Q: A phenylalanine on one of the target's helices sits among other greasy side chains, with arginines nearby. The target is a Planctomycetota bacterium protein containing an RNA polymerase sigma factor 70 region 4 type 2 domain, and the binder is a 71-residue minibinder.

The target reads: MLGSPILDHTAARTPSLDLRRGVRRDFAERLVERAKHLPEPDRYLIEGVFRDGRSIAELSAMWGEHPERGRSPKALRRRLHRLVDRLNSPRYLFVAEYRDRWAPTRRRVATACVLHGMSLREAAEALGTSLHTVRRHFDAVSEIVEAMRGGVVS

The binder starts as: EDLYEKLAQALFYVEYEDDESSDIDDKTIDKYFDQIANAKDEEEKIRILKRFYRYLKRLRREAERREEEER

Modelled complex:
């Protein structure tokens, strides 16, 4: 009775297996929470993959020819990778946390360029302001983010 | 910490790829997690995490090169 083989095998439900599963779960939960600041089509992509556990092929088939979400599997995968990179970037995290502390113009520029991924020119057009103004605020946000990261190994 | 986040992102790119051409070896990934779980101190854990992260990044870069060559 001592040293049951079943106990030895079940004792191999090891910290490593729990760690791997936990890393995956924590990553998914973080991305879904961060995705709340994305435009709706992008948020749906992140939620579909990380909350609902769907493959790119499933999402492509489900959305088909939808005007905003419909893309080929290859295009969706490329967009997913870009969104995951954005959601994990220090700039995204900083803007998501701090934008409400800024004056309206800087907040809007940071939201359009950093959270929604617009170019400076797209943001200028969308906000009805000059490219110079957008660049000035974007550069200021970038400088603040770099100052926050000072001395941090990345 | 930040290294765990980088690791999780790198692991996502490797695991989520829906292809049969992946060079990923689940045994290798499990070995790295075993090493992390059994690390004797934080310095060893960080060293293993960095090595594991570099391995995952290499796999992702190789997969991207294959996709570019197929064009």

How do they meet?

A: The binder's first helix covers that phenylalanine, the target's Phe27, along with Leu80, His81 and Val84. Its second helix lies against the target's Pro15, Ser16, Leu19 and Arg20. Every structure and effect here comes from a computed prediction of the interface, not a measurement. Each mutant is compared with the parent sequence, the best design so far.

Q: The binder's Glu5 and Asp30 form salt bridges with the target's Arg34 and Arg20, respectively. What's the verdict on Glu5 to Lys with Asp30 to Glu?

A: Neutral: predicted binding is about unchanged. Lys5 puts a positive charge near Arg34, and Glu30 only grazes Arg20, so both bridges seem dispensable.

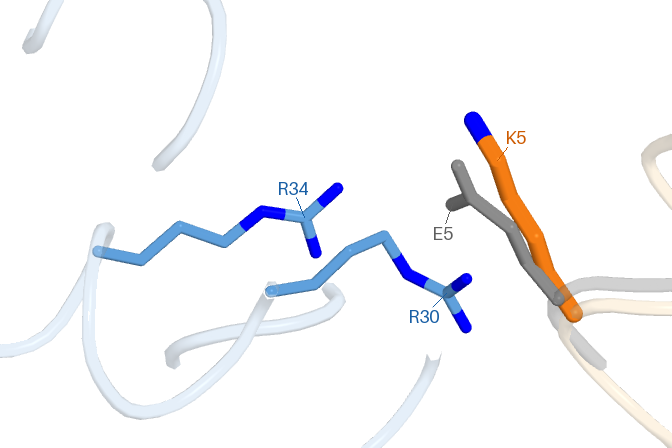
Glu5 to Lys near the target's Arg30 and Arg34, with the old side chain gray, the new one orange and target residues blue. These views use one predicted model apiece and draw its polar contacts as dashes; the discussion ignores those that don't recur across predictions.

Q: The binder's Asp26 also pairs with the target's Arg20. Would Asp26 to Glu improve on the parent sequence?

A: No, it's a lateral change in the model. The longer acid keeps the same bridge.

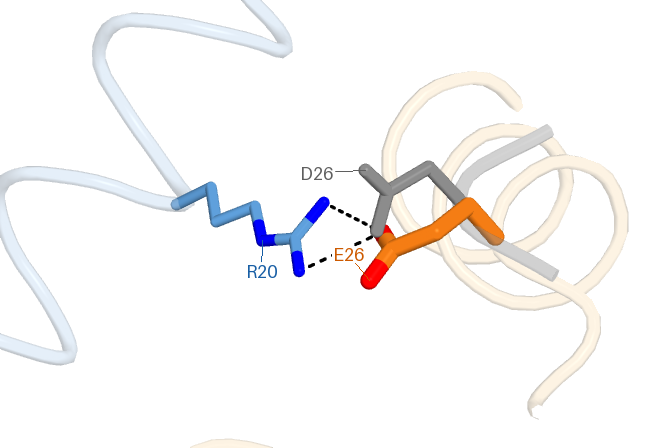
Asp26 to Glu beside the target's Arg20.

Q: The binder's Tyr13 rests on the target's His81 and hydrogen-bonds to its backbone and to Asp85. The binder's Arg71 lies near the target's similarly charged Lys74 and Arg78. Which way does Tyr13 to Pro with Arg71 to Lys push binding?

A: Sharply downward, by prediction, with no reliable bound arrangement. Proline may disrupt the first helix, though the two mutations aren't separated.

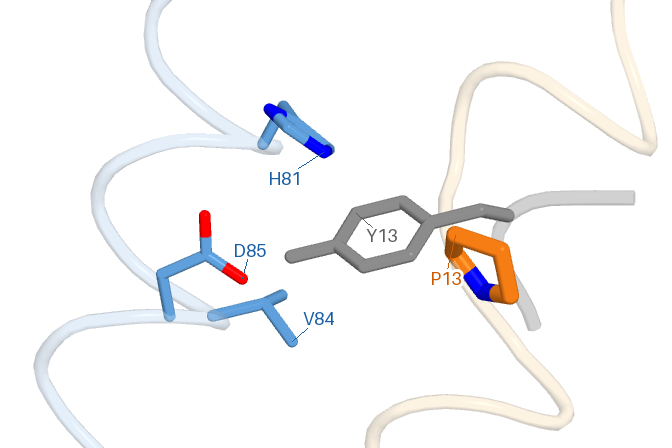
Tyr13 to Pro near the target's His81, Val84 and Asp85.

Q: Is Glu5 to Ala, at the binder's bridge to the target's Arg34, a gain-of-binding mutation?

A: No, computed binding is neutral. Ala5 merely brushes the target's Arg30, again suggesting that the acid is optional.

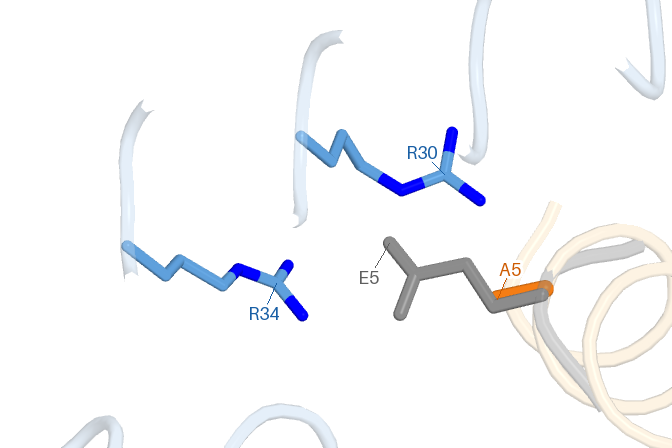
Glu5 to Ala near the target's Arg30 and Arg34.

Q: Judge Tyr13 to Gln, replacing the binder's ring against the target's His81 and Asp85. Does predicted binding drop?

A: No, it holds steady. Gln13 hardly reaches either residue, so the tyrosine's contacts appear less important than they look.

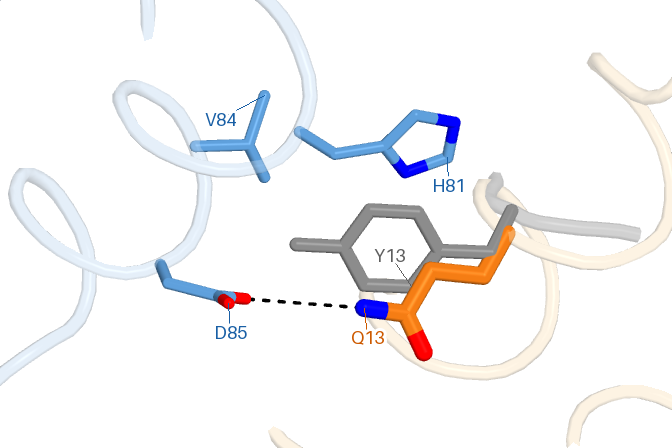
Tyr13 to Gln near the target's His81, Val84 and Asp85.

Q: The binder's Tyr4 just skims the target's Leu19 and Val23. What's the verdict on Tyr4 to Phe?

A: Neutral in the prediction. Phe4 settles against Val23, but that brings no clear benefit.

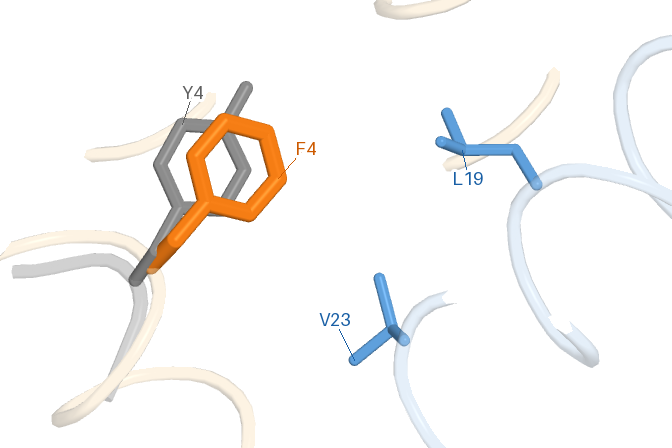
Tyr4 to Phe beside the target's Leu19 and Val23.

Q: The binder's Ala8 sits on the target's Phe27, and Tyr13 bonds to the target's His81 and Asp85. Would Ala8 to Ile with Tyr13 to Phe be an improvement?

A: No, a predicted setback. Ile8 touches Val23 and Phe27, while Phe13 lies on Leu80, His81 and Val84 without the hydrogen bonds. The binder's Glu5 and Glu17 lose salt bridges. Since glutamine is tolerated at 13, crowding at 8 is a plausible cause, though unproven.

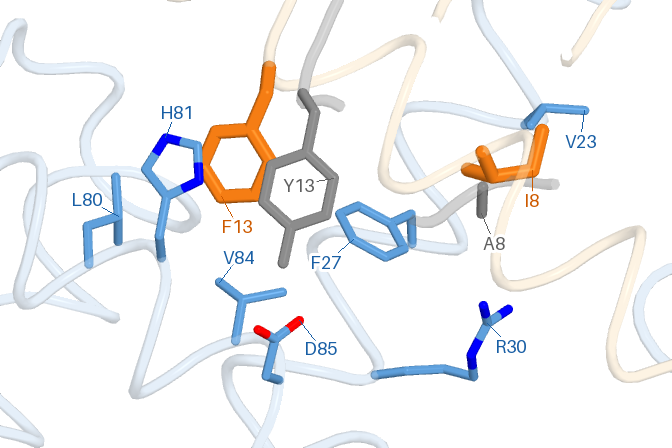
Ala8 to Ile and Tyr13 to Phe near the target's Val23, Phe27, His81 and Asp85.

Q: The binder's Tyr16 packs against the target's Val49, Ser55, Ile56 and Leu80, hydrogen-bonding to the backbone of Arg54 and Ile56. The binder's Phe33 covers the target's Ser16, Leu19 and Arg20. Where does Tyr16 to Val with Phe33 to Leu send binding?

A: Steeply downward in the model, which finds no convincing placement. Both helices lose an aromatic ring at once, so neither mutation can be singled out.

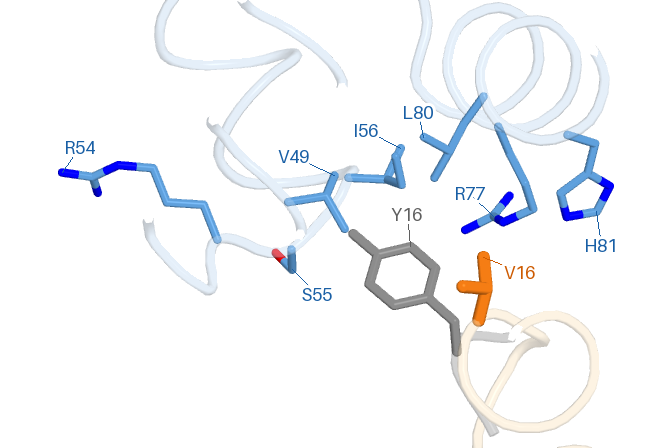
Tyr16 to Val near the target's Val49, Arg54, Ile56 and Leu80.

Q: Does Tyr16 to Ser, replacing that same binder ring beside the target's Ile56 and Leu80, count as a gain?

A: Yes, it gains predicted binding and becomes the parent sequence. The binder's Ser16 gives up all the tyrosine's contacts and hydrogen-bonds to the target's His81. A small polar group may suit the end of this helix better than a ring, however many contacts the ring makes.

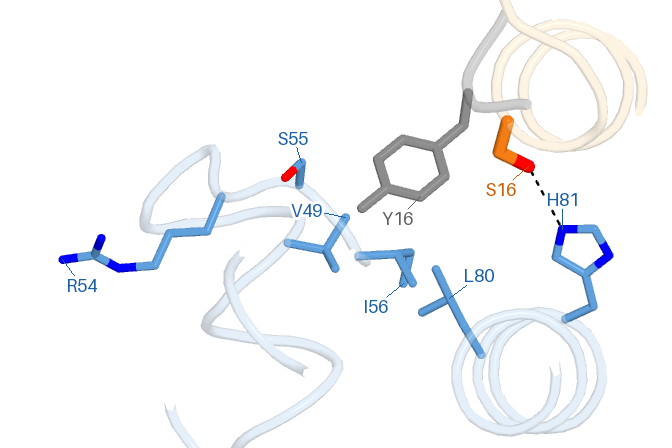
Tyr16 to Ser near the target's Ile56, Leu80 and His81.

Q: Judge Ala8 to Leu, where the binder meets the target's Phe27. Does modelled binding drop?

A: Yes, it drops. Leu8 reaches Val23 as well as Phe27, but the binder's Gln9 loses Phe27 and its Tyr4 loses Val23. The extra bulk probably displaces neighboring contacts, which fits the isoleucine result too.

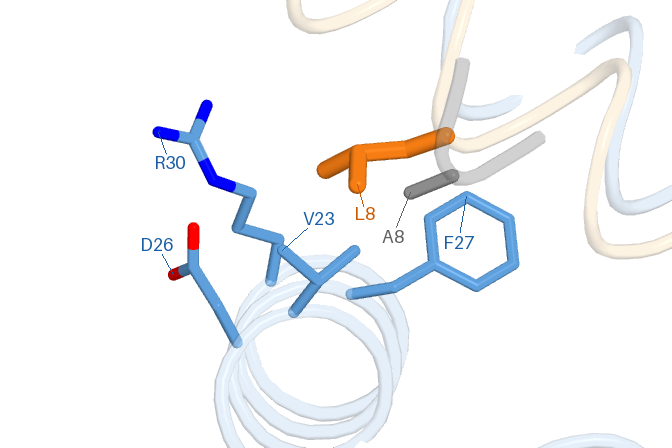
Ala8 to Leu near the target's Val23 and Phe27.

Q: The binder's Asp30 pairs with the target's Arg20. What's the verdict on Asp30 to Leu?

A: Neutral, with expected binding unchanged. Leu30 only grazes the target's Ser16, Leu17 and Arg20. The binder's Glu15 and Asp26 may be partners enough for that arginine.

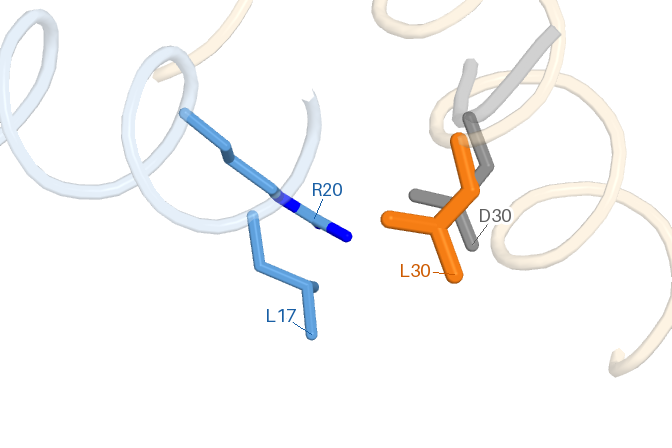
Asp30 to Leu near the target's Leu17 and Arg20.

Q: The binder's Glu15 bridges the target's Arg20 and Arg24, and its Ile36 leans on the target's Leu19. Would Glu15 to Asn with Ile36 to Thr beat the parent sequence?

A: No, it's a computed setback. Asn15 makes no lasting contact, and the binder's Asp26 also loses Arg20, while Thr36 still touches Leu19. The lost charge pairing is a likely cause, but the more polar threonine could contribute.

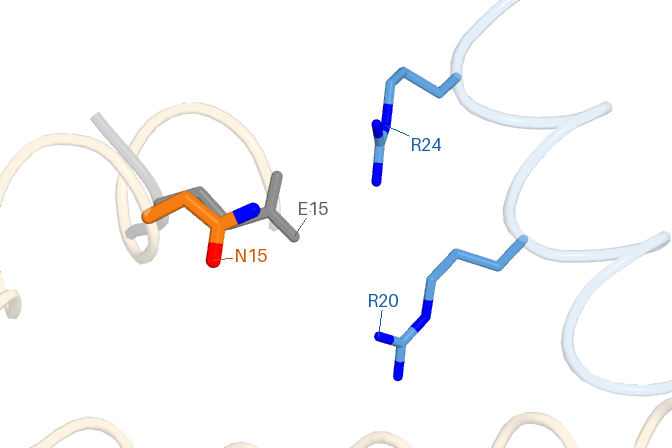
Glu15 to Asn near the target's Arg20 and Arg24.

Q: The binder's Asp34 hydrogen-bonds to the target's Ser16. In which direction does Asp34 to Glu push binding?

A: Nowhere; the prediction stays put. Glu34 touches that serine without the hydrogen bond, while the binder's Asp18 gains a bridge to the target's Arg77, perhaps compensating.

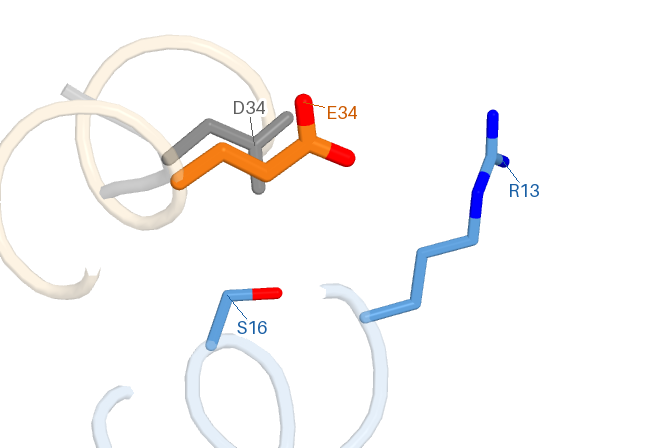
Asp34 to Glu near the target's Arg13 and Ser16.

Q: The binder's Ser16 hydrogen-bonds to the target's His81. Is Ser16 to Val a gain-of-binding mutation?

A: No, it loses binding in the model. Val16 lies against the target's Arg77 and has no hydroxyl for His81. With serine ahead of both valine and tyrosine, this position seems to want something both small and polar.

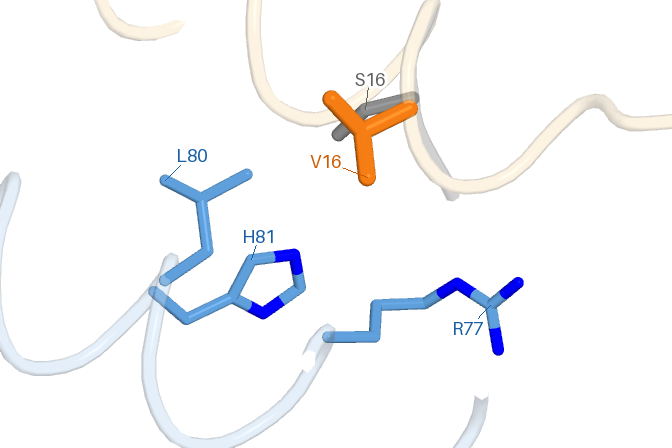
Ser16 to Val near the target's Arg77, Leu80 and His81.

Q: In the parent sequence, the binder's loop residue Glu17 rests on the target's His81. Judge Glu17 to Asp: does binding fall?

A: No, it's predicted to hold. Asp17 pairs with the target's Arg77 instead, apparently an even trade.

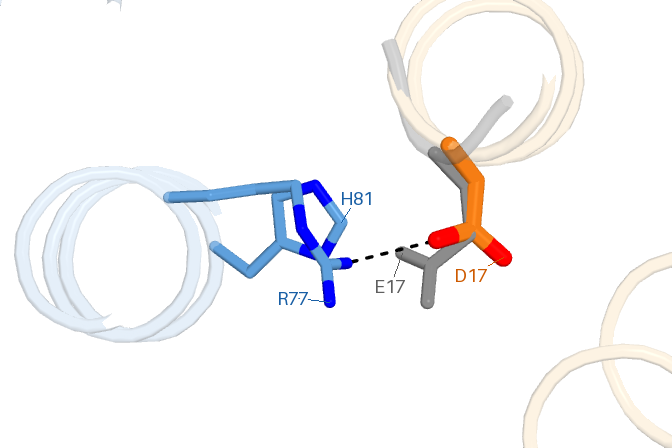
Glu17 to Asp near the target's Arg77 and His81.

Q: The binder's Ala37 sits against the target's Pro15 and Ser16. What's the verdict on Ala37 to Ser?

A: Neutral, as computed. Ser37 touches those two and Leu19 only lightly, so its hydroxyl seems to add little.

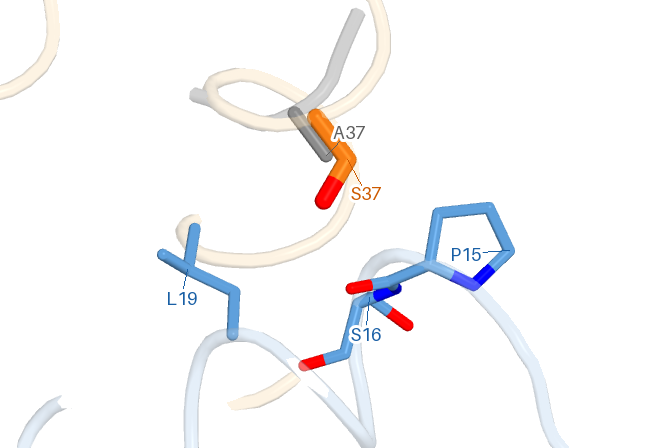
Ala37 to Ser near the target's Pro15, Ser16 and Leu19.

Q: The binder's Ala8 faces the target's Phe27, and Asp34 bonds to the target's Ser16. Would Ala8 to Arg with Asp34 to Thr be an improvement?

A: No, a large predicted setback, leaving no dependable model of the complex. A long, charged side chain probably fits poorly where even leucine seems too big, although threonine's share is unknown.

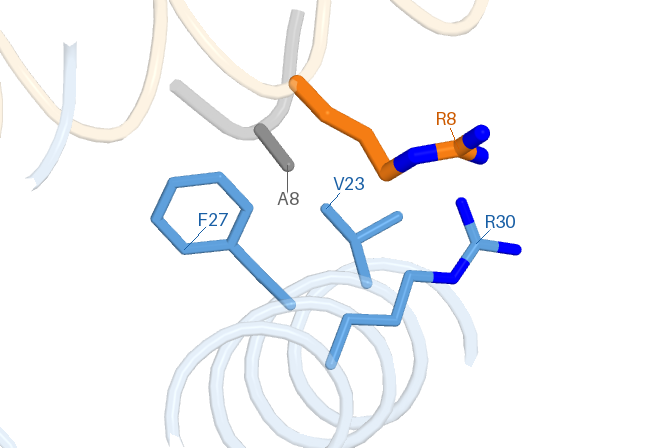
Ala8 to Arg near the target's Val23, Phe27 and Arg30.

Q: The binder's Tyr4 now packs against the target's Val23, and Ala37 against the target's Pro15 and Ser16. Which way does Tyr4 to Trp with Ala37 to Val move binding?

A: Upward, by prediction, and both mutations enter the parent sequence. Trp4 and Val37 keep the old contacts, and each adds the target's Leu19. Fuller hydrophobic coverage of that leucine is a reasonable explanation, but neither mutation can be credited alone.

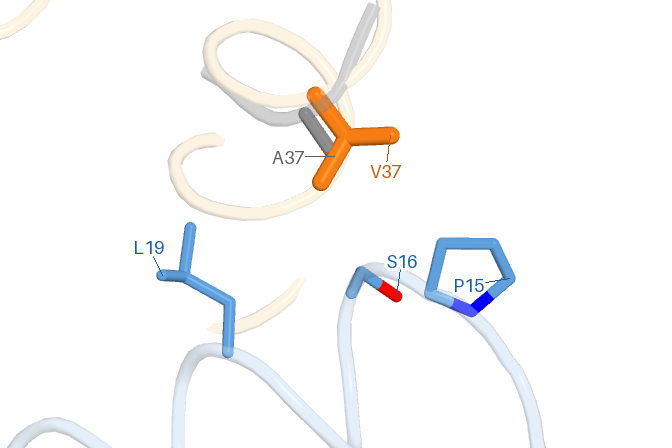
Ala37 to Val near the target's Pro15, Ser16 and Leu19.

Q: The binder's Gln9 touches the target's Phe27, Val84 and Asn88 and hydrogen-bonds to Asp85, while Asp34 bonds to the target's Ser16. Is Gln9 to Tyr with Asp34 to Glu a gain?

A: No, it loses predicted binding. Tyr9 keeps the glutamine's contacts, and Glu34 touches the serine without bonding. The binder's Glu5 loses a bridge to the target's Arg30, and Tyr13 loses its bond to the His81 backbone. Glu34 alone is neutral in an earlier parent sequence, so tyrosine's bulk is the likelier cause.

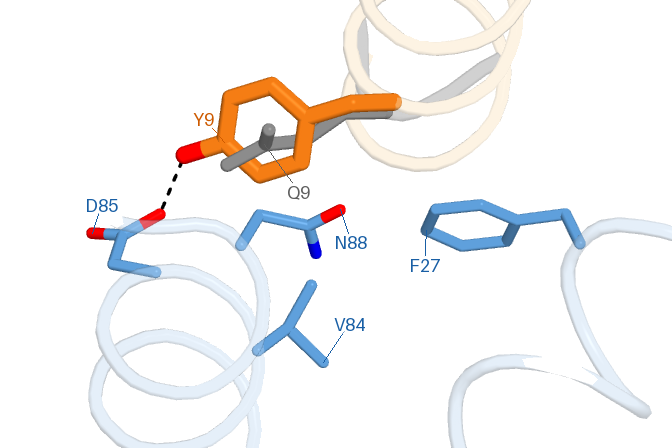
Gln9 to Tyr near the target's Phe27, Val84, Asp85 and Asn88.

Q: Which design comes out best?

A: The one carrying Tyr4 to Trp, Tyr16 to Ser and Ala37 to Val. It is predicted to bind far better than the start, with a confidently modelled interface.

Its sequence is: EDLWEKLAQALFYVESEDDESSDIDDKTIDKYFDQIVNAKDEEEKIRILKRFYRYLKRLRREAERREEEER

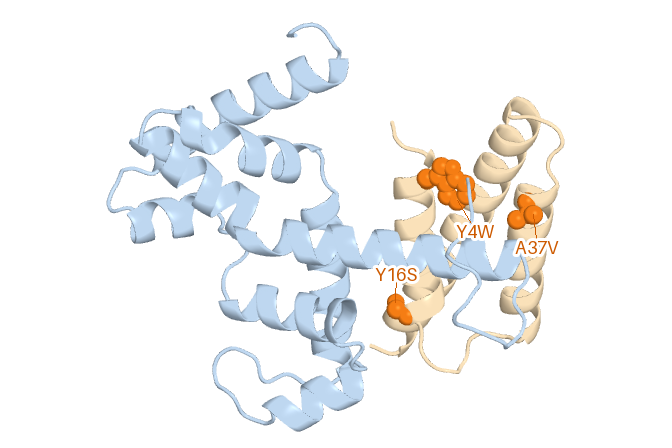
The final complex, with the target pale blue, the binder pale orange and side chains that differ from the start as orange spheres.

Q: What does this target want from a binder?

A: The predictions favor a close fit over the target's Phe27, with alanine at binder position 8 and glutamine at 9. The binder's Phe12, never varied, spans the target's Phe27, Phe50, Leu80, His81 and Val84. At binder position 16, they favor a small hydrogen-bonding side chain facing the target's His81.

Around the target's Leu19 they favor hydrophobic coverage, from the binder's Trp4 and Val37 together, alongside Phe33 and Ile36. An acid at binder position 15, facing the target's Arg20 and Arg24, looks worth keeping, whereas those at 5 and 30 appear optional.

They argue against bulk at binder position 8 and valine at 16 and, less certainly because those mutations come in pairs, against tyrosine at 9 and proline in the first helix.